Editing a minibinder against a Synergistota thioesterase

The target is a thioesterase superfamily protein from Synergistota, possibly a single domain of it: MLNIGEFLSPGIFSDVKLTVKEEDTVGNFSPRLEQLLSTAACVKAFIKAATEATDHHLPDGHLTVGRSISIDHEAPSYLGTTVTFRAKLTRIEGNKLFYELSAWDHQGIIATGTHVRAVVKWEILMNKARERAFSEERGV

The starting minibinder is: DTSFEEALAKARRLFAEIRREYPDGEELEEAIAEAFEELMDEFPGEDPSTINRAFREALEEYREERQ

This is the structural model for those sequences.
């Protein structure tokens, strides 16, 4: 088993800055909300921040995969607003990484949340995925 | 609350710097957002809601002073 504490320390973080564009509003699926930053865009930005904070510290053949994400919206962000998304590693338990999420603009916090990722060996993950997709047992 | 008071004091100093750098109010949004980032960096163990409360109080004071 990989000793993750040799590669990662709680307290590390990364920031992703996003100026809200029309494509960042599409995930609202409502014409009346098409000028506001979508939850889907927030999820993408938070996941990018989380992986940037941790993944390139890991040894070759290892990466993180998402396990869960929770986002609480505190305020809307209008088209053209620049938002900063932070993911901070706060706890490591076995192969699980726990992040605290915060996002803000020039008016303060717009979202907070939590995220969990698991450190995995890429080949093991892909072998499991192929077994699920192509098992002969499934064909019967 | 000591953490809130410390964050508020820092936020007030950051807005005093913004007032000096932007006397006419131009290009203010980026500077204000960067001030929030600096608060988050300065108080890394604090609850973001505490930082936000302090920031918004200082921001309200700043906006009233500029009227």
């Amino acid at each position: 088993m990989l000793n993750i504490g040799e590669f990662l320390s709680p307290g590390i973080f990364s920031d992703v800055k996003l100026t809200v564009k029309e494509e960042d509003t599409v995930g609202n699926f409502s014409p009346r909300l098409e000028q506001l930053l979508s939850t889907a865009a927030c999820v993408k930005a938070f996941i990018k921040a989380a992986t940037e904070a941790t993944d390139h510290h890991l040894p070759d053949g290892h990466l993180t995969v998402g396990r869960s994400i929770s986002i609480d919206h505190e305020a809307p962000s209008y088209l053209g607003t620049t938002v900063t998304f932070r993911a901070k590693l706060t706890r490591i338990e076995g192969n699980k990484l726990f992040y605290e999420l915060s996002a803000w603009d020039h008016q303060g916090i717009i979202a907070t949340g939590t995220h969990v990722r698991a450190v995995v060996k890429w080949e093991i993950l892909m072998n499991k995925a192929r077994e699920r997709a192509f098992s002969e047992e499934r064909g019967v | 609350d000591t953490s809130f008071e410390e964050a508020l004091a820092k936020a007030r100093r950051l807005f005093a710097e913004i007032r000096r750098e932007y006397p006419d109010g131009e290009e203010l949004e980026e500077a204000i957002a960067e001030a929030f980032e600096e608060l988050m960096d300065e108080f890394p163990g604090e609850d973001p809601s505490t930082i936000n409360r302090a920031f918004r109080e200082a921001l309200e004071e700043y906006r009233e002073e500029r009227q």

Every structure and outcome below is a computed prediction, plausible but untested by experiment.

What happens with I32→T/E37→N/L59→R? In the binder's second helix, I32 rests against target H106, while E37 lies on target W104, forms a salt bridge with K17 and sits near the like-charged D15. L59, in the third helix, only grazes target H106 and Q107. The variant ranks far worse than the starting design, and the model cannot place it reliably. Making two hydrophobic positions polar may contribute, but no edit can be singled out.

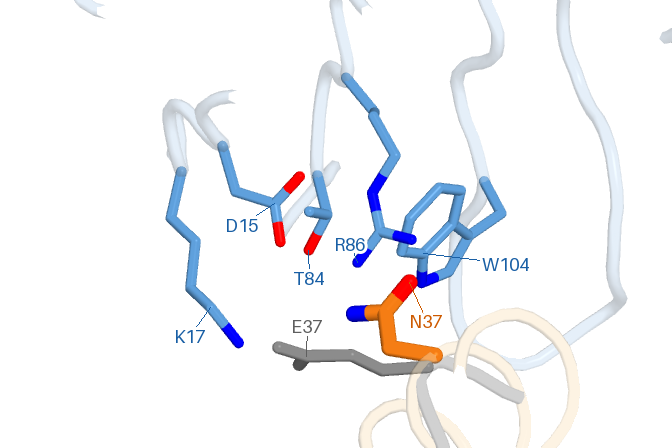
E37→N on the earlier design's pose near target D15, K17 and W104, with the old side chain gray, the new one orange and target residues blue. Throughout, dashed lines are the polar contacts of just the one model drawn; the description keeps to bonds found in a majority of the models.

Does E37→Q fare differently, keeping the length of the side chain that pairs with target K17 but removing its charge? It scores below the starting design, again without a dependable binding position. In this setting, the attraction to K17 may be worth more than relief from the repulsion of D15.

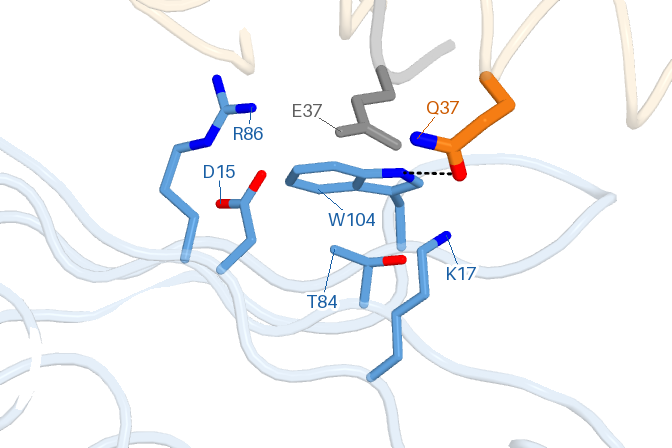
E37→Q beside target D15, K17 and W104.

What about F36→L, where a ring in the second helix lies across target W104, G108 and I109? This edit is predicted to be very harmful, and the placement becomes uncertain. Leucine is hydrophobic too, but its shorter, branched shape probably fits this surface poorly.

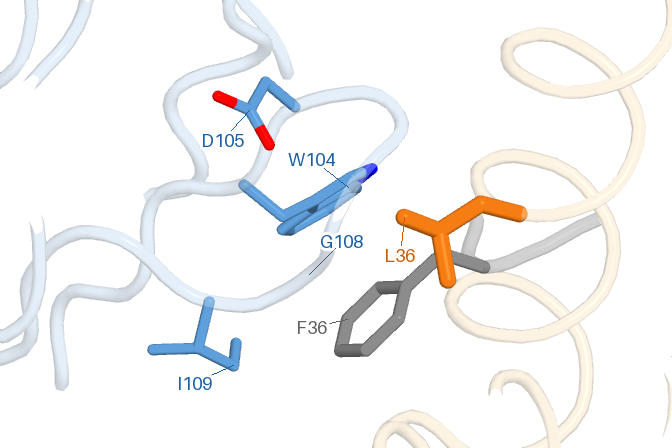
F36→L with target W104, G108 and I109.

How does N52→D do, given that this third-helix asparagine touches target I109 and hydrogen-bonds to its backbone? The variant is less likely to bind, by the model, which finds no convincing arrangement for it. Aspartate has nearly the same shape, but it cannot donate a hydrogen bond and brings a charge beside a hydrophobic residue. Either could explain the loss.

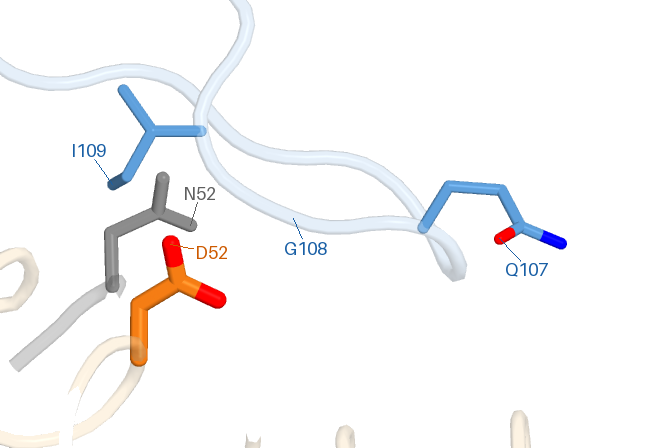
N52→D near target Q107, G108 and I109.

What follows from E29→R/E37→L/R56→P? Binder E29, in the second helix, leans on target H106, E37 pairs with K17, and R56, in the third helix, hydrogen-bonds to the backbone of Q107. The combination ranks far worse and leaves the complex unresolved. Proline is a natural suspect, since it disrupts helices and cannot supply arginine's bond, though its effect is not isolated.

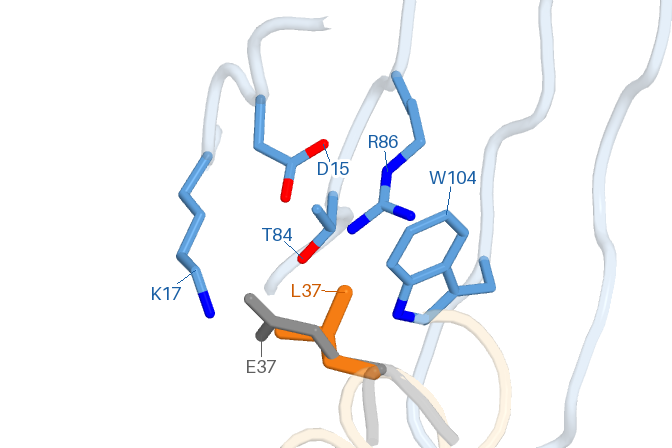
E37→L on the earlier design's pose, near target D15, K17 and W104.

Consider A33→K/D41→I, both in the second helix: what comes of replacing a small alanine against target H106 and an aspartate salt-bridged to R86? A large reduction in affinity is expected, with no trustworthy structure to inspect. Lysine might crowd a close approach, and isoleucine offers R86 no polar partner.

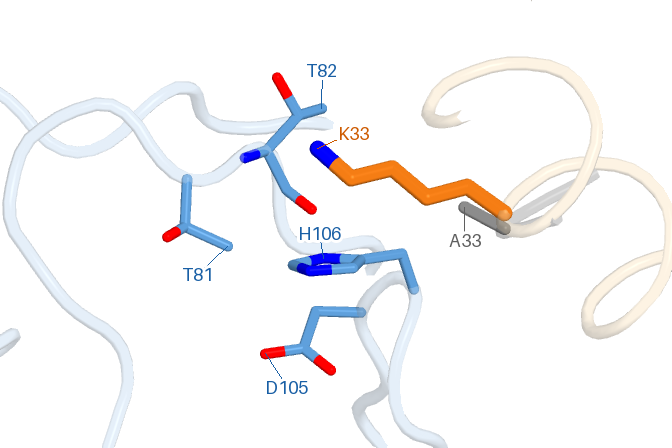
A33→K on the earlier design's pose, beside target D105 and H106.

And F36→H/G45→N, which changes the ring on target W104, G108 and I109 along with a binder loop glycine that has no lasting hold on the target? The pair scores far below the starting design and cannot be positioned with confidence. Histidine may be too polar for this patch, or the loop may need glycine's flexibility.

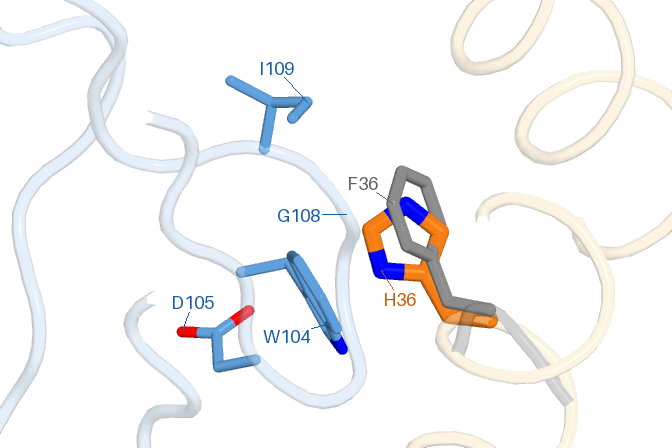
F36→H on the earlier design's pose, with target W104, G108 and I109.

What is the effect of E29→K/F55→W, reversing the charge beside target H106 and enlarging the third-helix ring that covers G108? The variant ranks worse, and its contacts cannot be read reliably. Glycine lets a ring come close to the target backbone, where tryptophan may be too bulky, although the lysine could also be responsible.

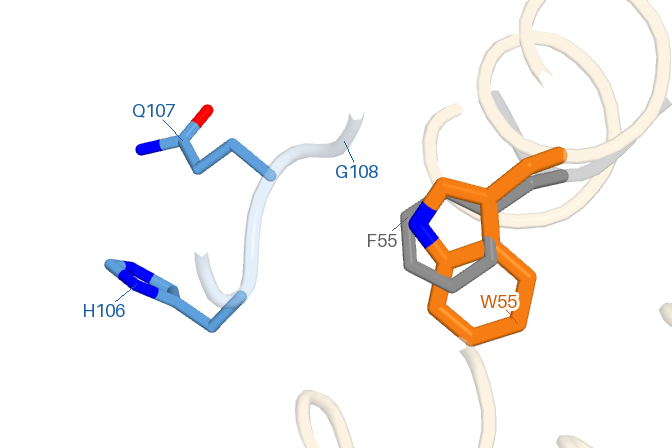
F55→W beside target H106, Q107 and G108.

How much does R63→L matter, late in the third helix, where arginine hydrogen-bonds to target Q107? The variant is much less likely to bind, by the model, and loses its well-defined placement. Leucine has neither the reach nor the polar tip for that bond, which suggests that this peripheral contact counts.

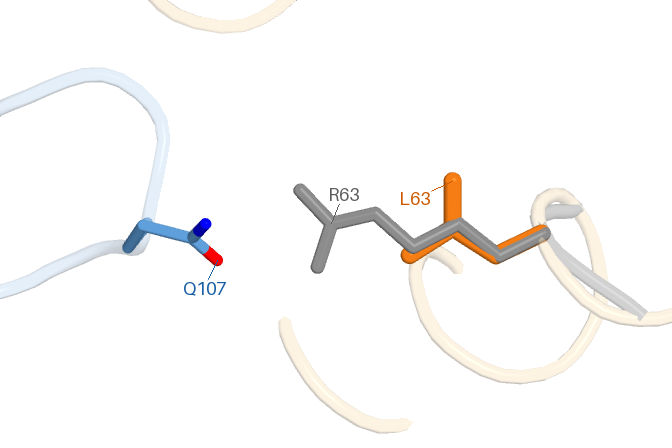
R63→L on the earlier design's pose, near target Q107.

What does D41→N do on its own, neutralizing the aspartate that pairs with target R86? It scores above the starting design and becomes the running best. N41 holds R86 through a hydrogen bond, and binder F55 now also touches target Q107. A neutral partner evidently suffices, perhaps because it costs less to remove from water or eases repulsion within this acidic helix.

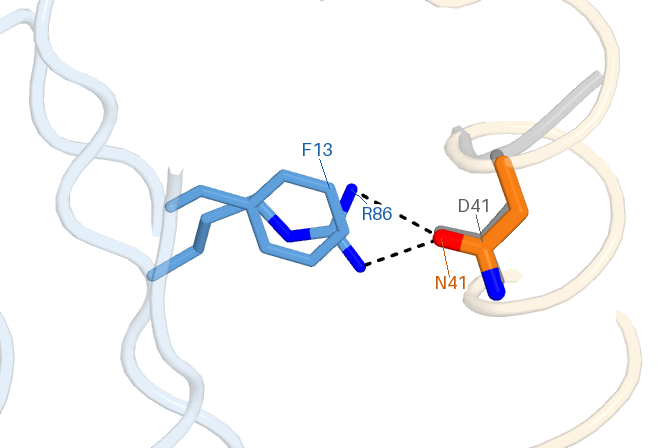
D41→N with target F13 and R86.

With N41 carried forward, how does E29→R/F36→Y/R63→L perform? The old residues meet target H106, the W104 patch and Q107, respectively. The set is predicted to be very harmful and yields no reliable complex. R63→L was damaging alone and could account for this, so little can be concluded about the other edits.

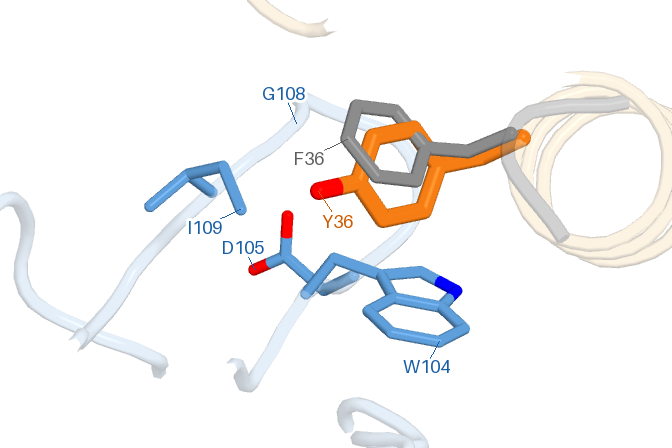
F36→Y on the earlier design's pose, with target W104, G108 and I109.

What if E29→Y sets an aromatic ring where glutamate touches target H106? This ranks worse than the running best. Y29 keeps the H106 contact and adds a hydrogen bond to the backbone of target T82, so the contacts do not explain the decline. An extra bond need not mean a better design.

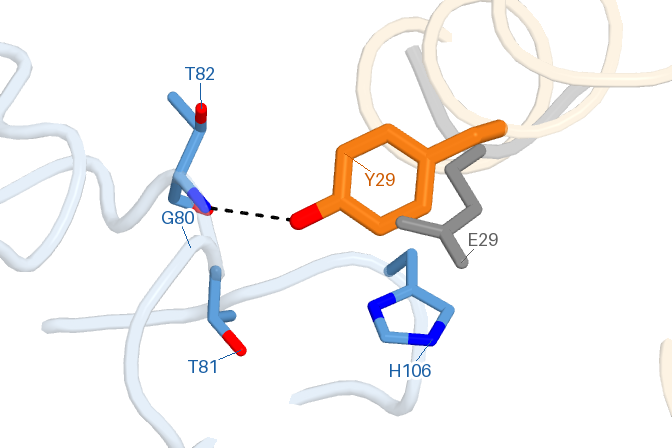
E29→Y near target T82 and H106.

How about E29→R/P48→I, changing that same neighbor of target H106 and a proline early in the third helix that only brushes target S102 and I109? The pair is expected to enhance affinity, and both edits join the running best. R29 still lies against H106, I48 settles onto I109, and the backbone of binder A33 gains a hydrogen bond to target W104. Better hydrophobic contact is a plausible reason, but the credit cannot be divided. R29 was also in two poorly ranked combinations, a reminder that a group's result does not judge each member.

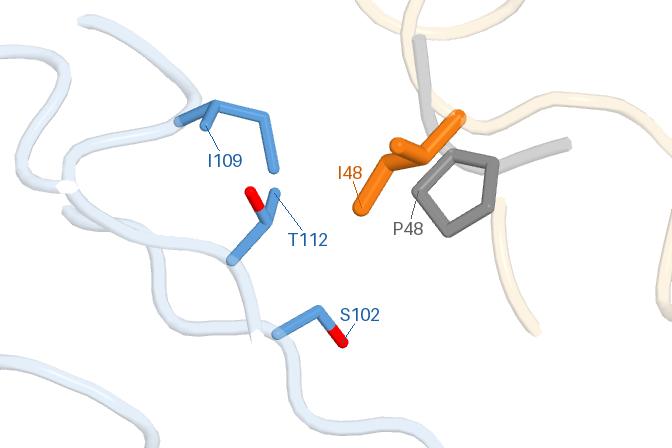
P48→I with target S102, I109 and T112.

Does A33→S, adding a hydroxyl to the residue whose backbone now bonds to target W104, change anything? It is predicted to be harmless but no help, and alanine stays. S33 only skims target T84, W104, D105 and H106, and the backbone bond is no longer seen. That bond may therefore contribute little.

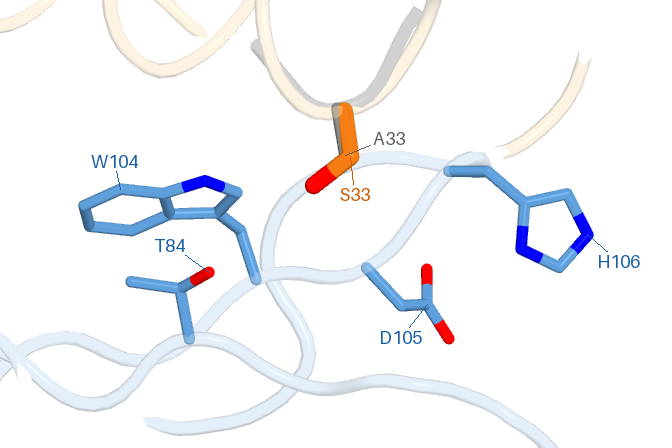
A33→S among target T84, W104, D105 and H106.

What comes of F55→I, exchanging the ring over target Q107 and G108 for a branched hydrophobic side chain? It scores far below the running best, and the model no longer settles on a binding position. A flat ring can probably cover this stretch of loop in a way that isoleucine cannot.

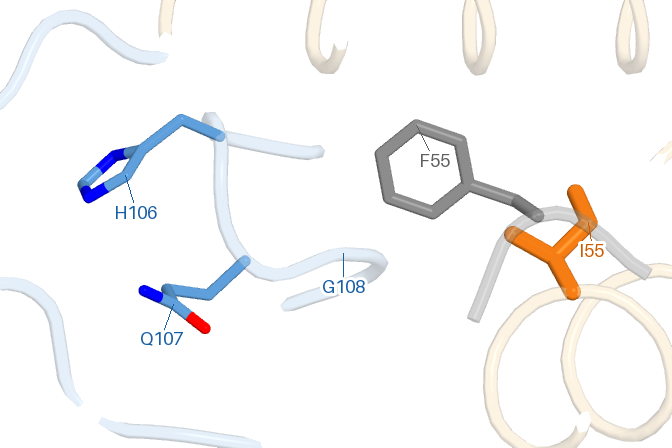
F55→I beside target H106, Q107 and G108.

Where does P44→L/F55→L/R63→K lead? The backbone of P44, in the binder's loop, hydrogen-bonds to target K88, F55 covers Q107 and G108, and R63 bonds to Q107. The variant ranks far worse. L44 keeps the backbone bond and adds contact with target F13, R86 and K88, and K63 still reaches Q107, but L55 loses its hold on the target. The links from binder A33 to W104, F36 to I109 and R56 to Q107 also disappear. Losing the ring at 55 is the likeliest cause, given the isoleucine result, though this trial does not isolate it.

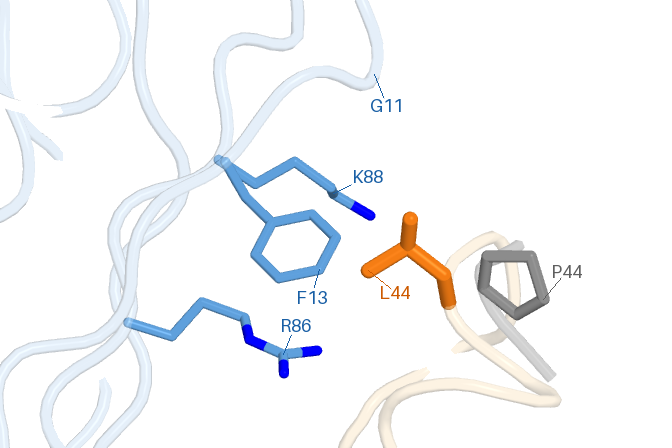
P44→L with target F13, R86 and K88.

What about F36→M/E37→A/E60→R? F36 spans target W104, G108 and I109, E37 lies on W104 between the pull of K17 and the push of D15, and E60, in the third helix, makes no persistent target contact. The variant is more likely to bind, by the model, and becomes the running best with all three edits. M36 keeps W104 and G108, A37 touches W104 without either charge interaction, and R60 stays clear of the target. Binder F55 loses its contact with Q107, and R56 loses a hydrogen bond there, so the contacts hardly explain the gain. Flexible methionine may fit where leucine did not, and alanine favors a helix while avoiding D15. Neither the ring at 36 nor the K17 salt bridge is indispensable in this combination.

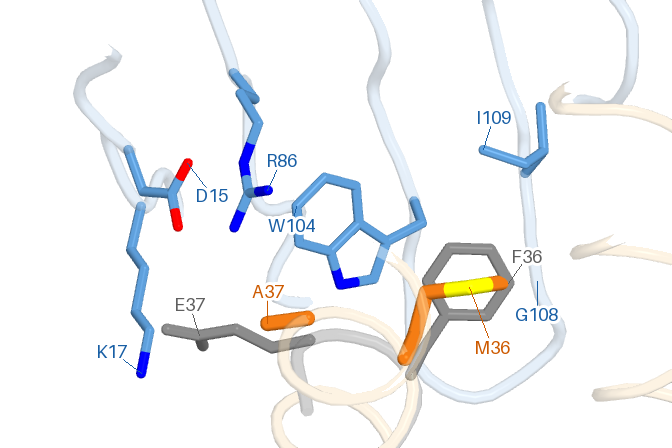
F36→M/E37→A near target D15, K17, W104, G108 and I109.

What does E34→Q/M40→L do in the second helix, where E34 grazes target K17 and M40 lies against R86 and W104? It ranks about level with the running best and is not kept. Q34 has no regular target contact, L40 retains W104 but not R86, and binder I48 picks up target T112. These small gains and losses may cancel.

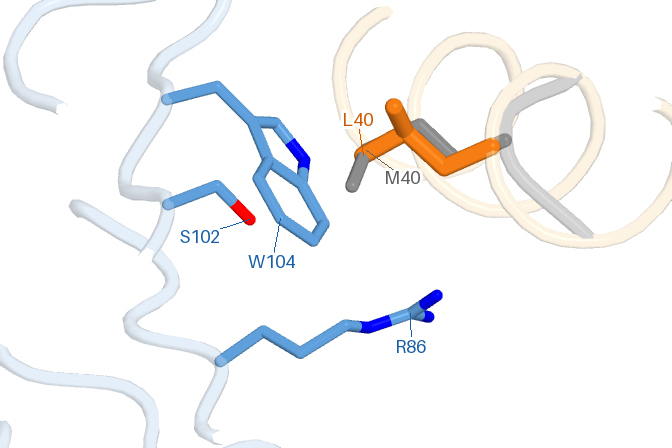
M40→L with target R86, S102 and W104.

The best design overall carries E29→R/F36→M/E37→A/D41→N/P48→I/E60→R. It scores far above the start, with a confidently modelled interface, and its sequence is: DTSFEEALAKARRLFAEIRREYPDGEELREAIAEAMAELMNEFPGEDISTINRAFREALREYREERQ

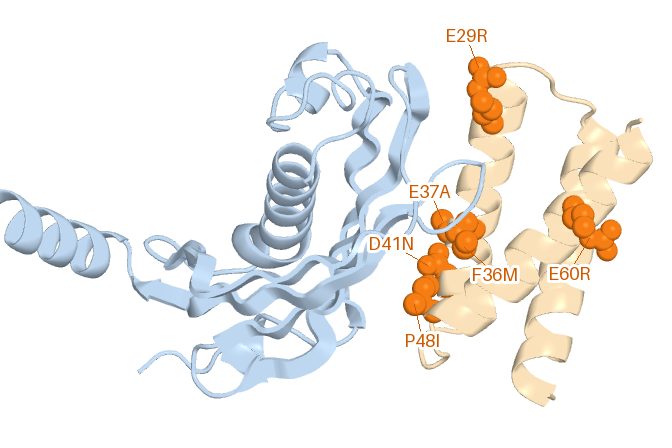
The final complex, with the target pale blue, the binder pale orange and side chains that differ from the start as orange spheres.

The predictions favor a binder that covers target W104 and the loop from H106 to I109. Around W104, they favor nonpolar side chains: methionine at binder position 36, alanine at 37, and methionine or perhaps leucine at 40. A small residue suits 33, while R29 and I32 rest against H106. Along the loop, the preferred arrangement is phenylalanine at 55 over G108, isoleucine at 48 against I109, and hydrogen bonds from N52 and R56 to the target backbone and from R63 to Q107. At the other edge, neutral N41 is preferred to aspartate opposite target R86, and the backbone at 44 holds K88. Of the retained edits, only D41→N is supported by a trial of its own.

The clearest things to avoid, by the model, are leucine at 36 or 63 and isoleucine at 55, followed by aspartate at 52, glutamine at 37 and tyrosine at 29. Proline at 56 and leucine at 55 are suspect, though seen only in combinations. Side-chain shape and well-placed hydrogen bonds appear to matter more on this surface than keeping salt bridges or simply adding contacts.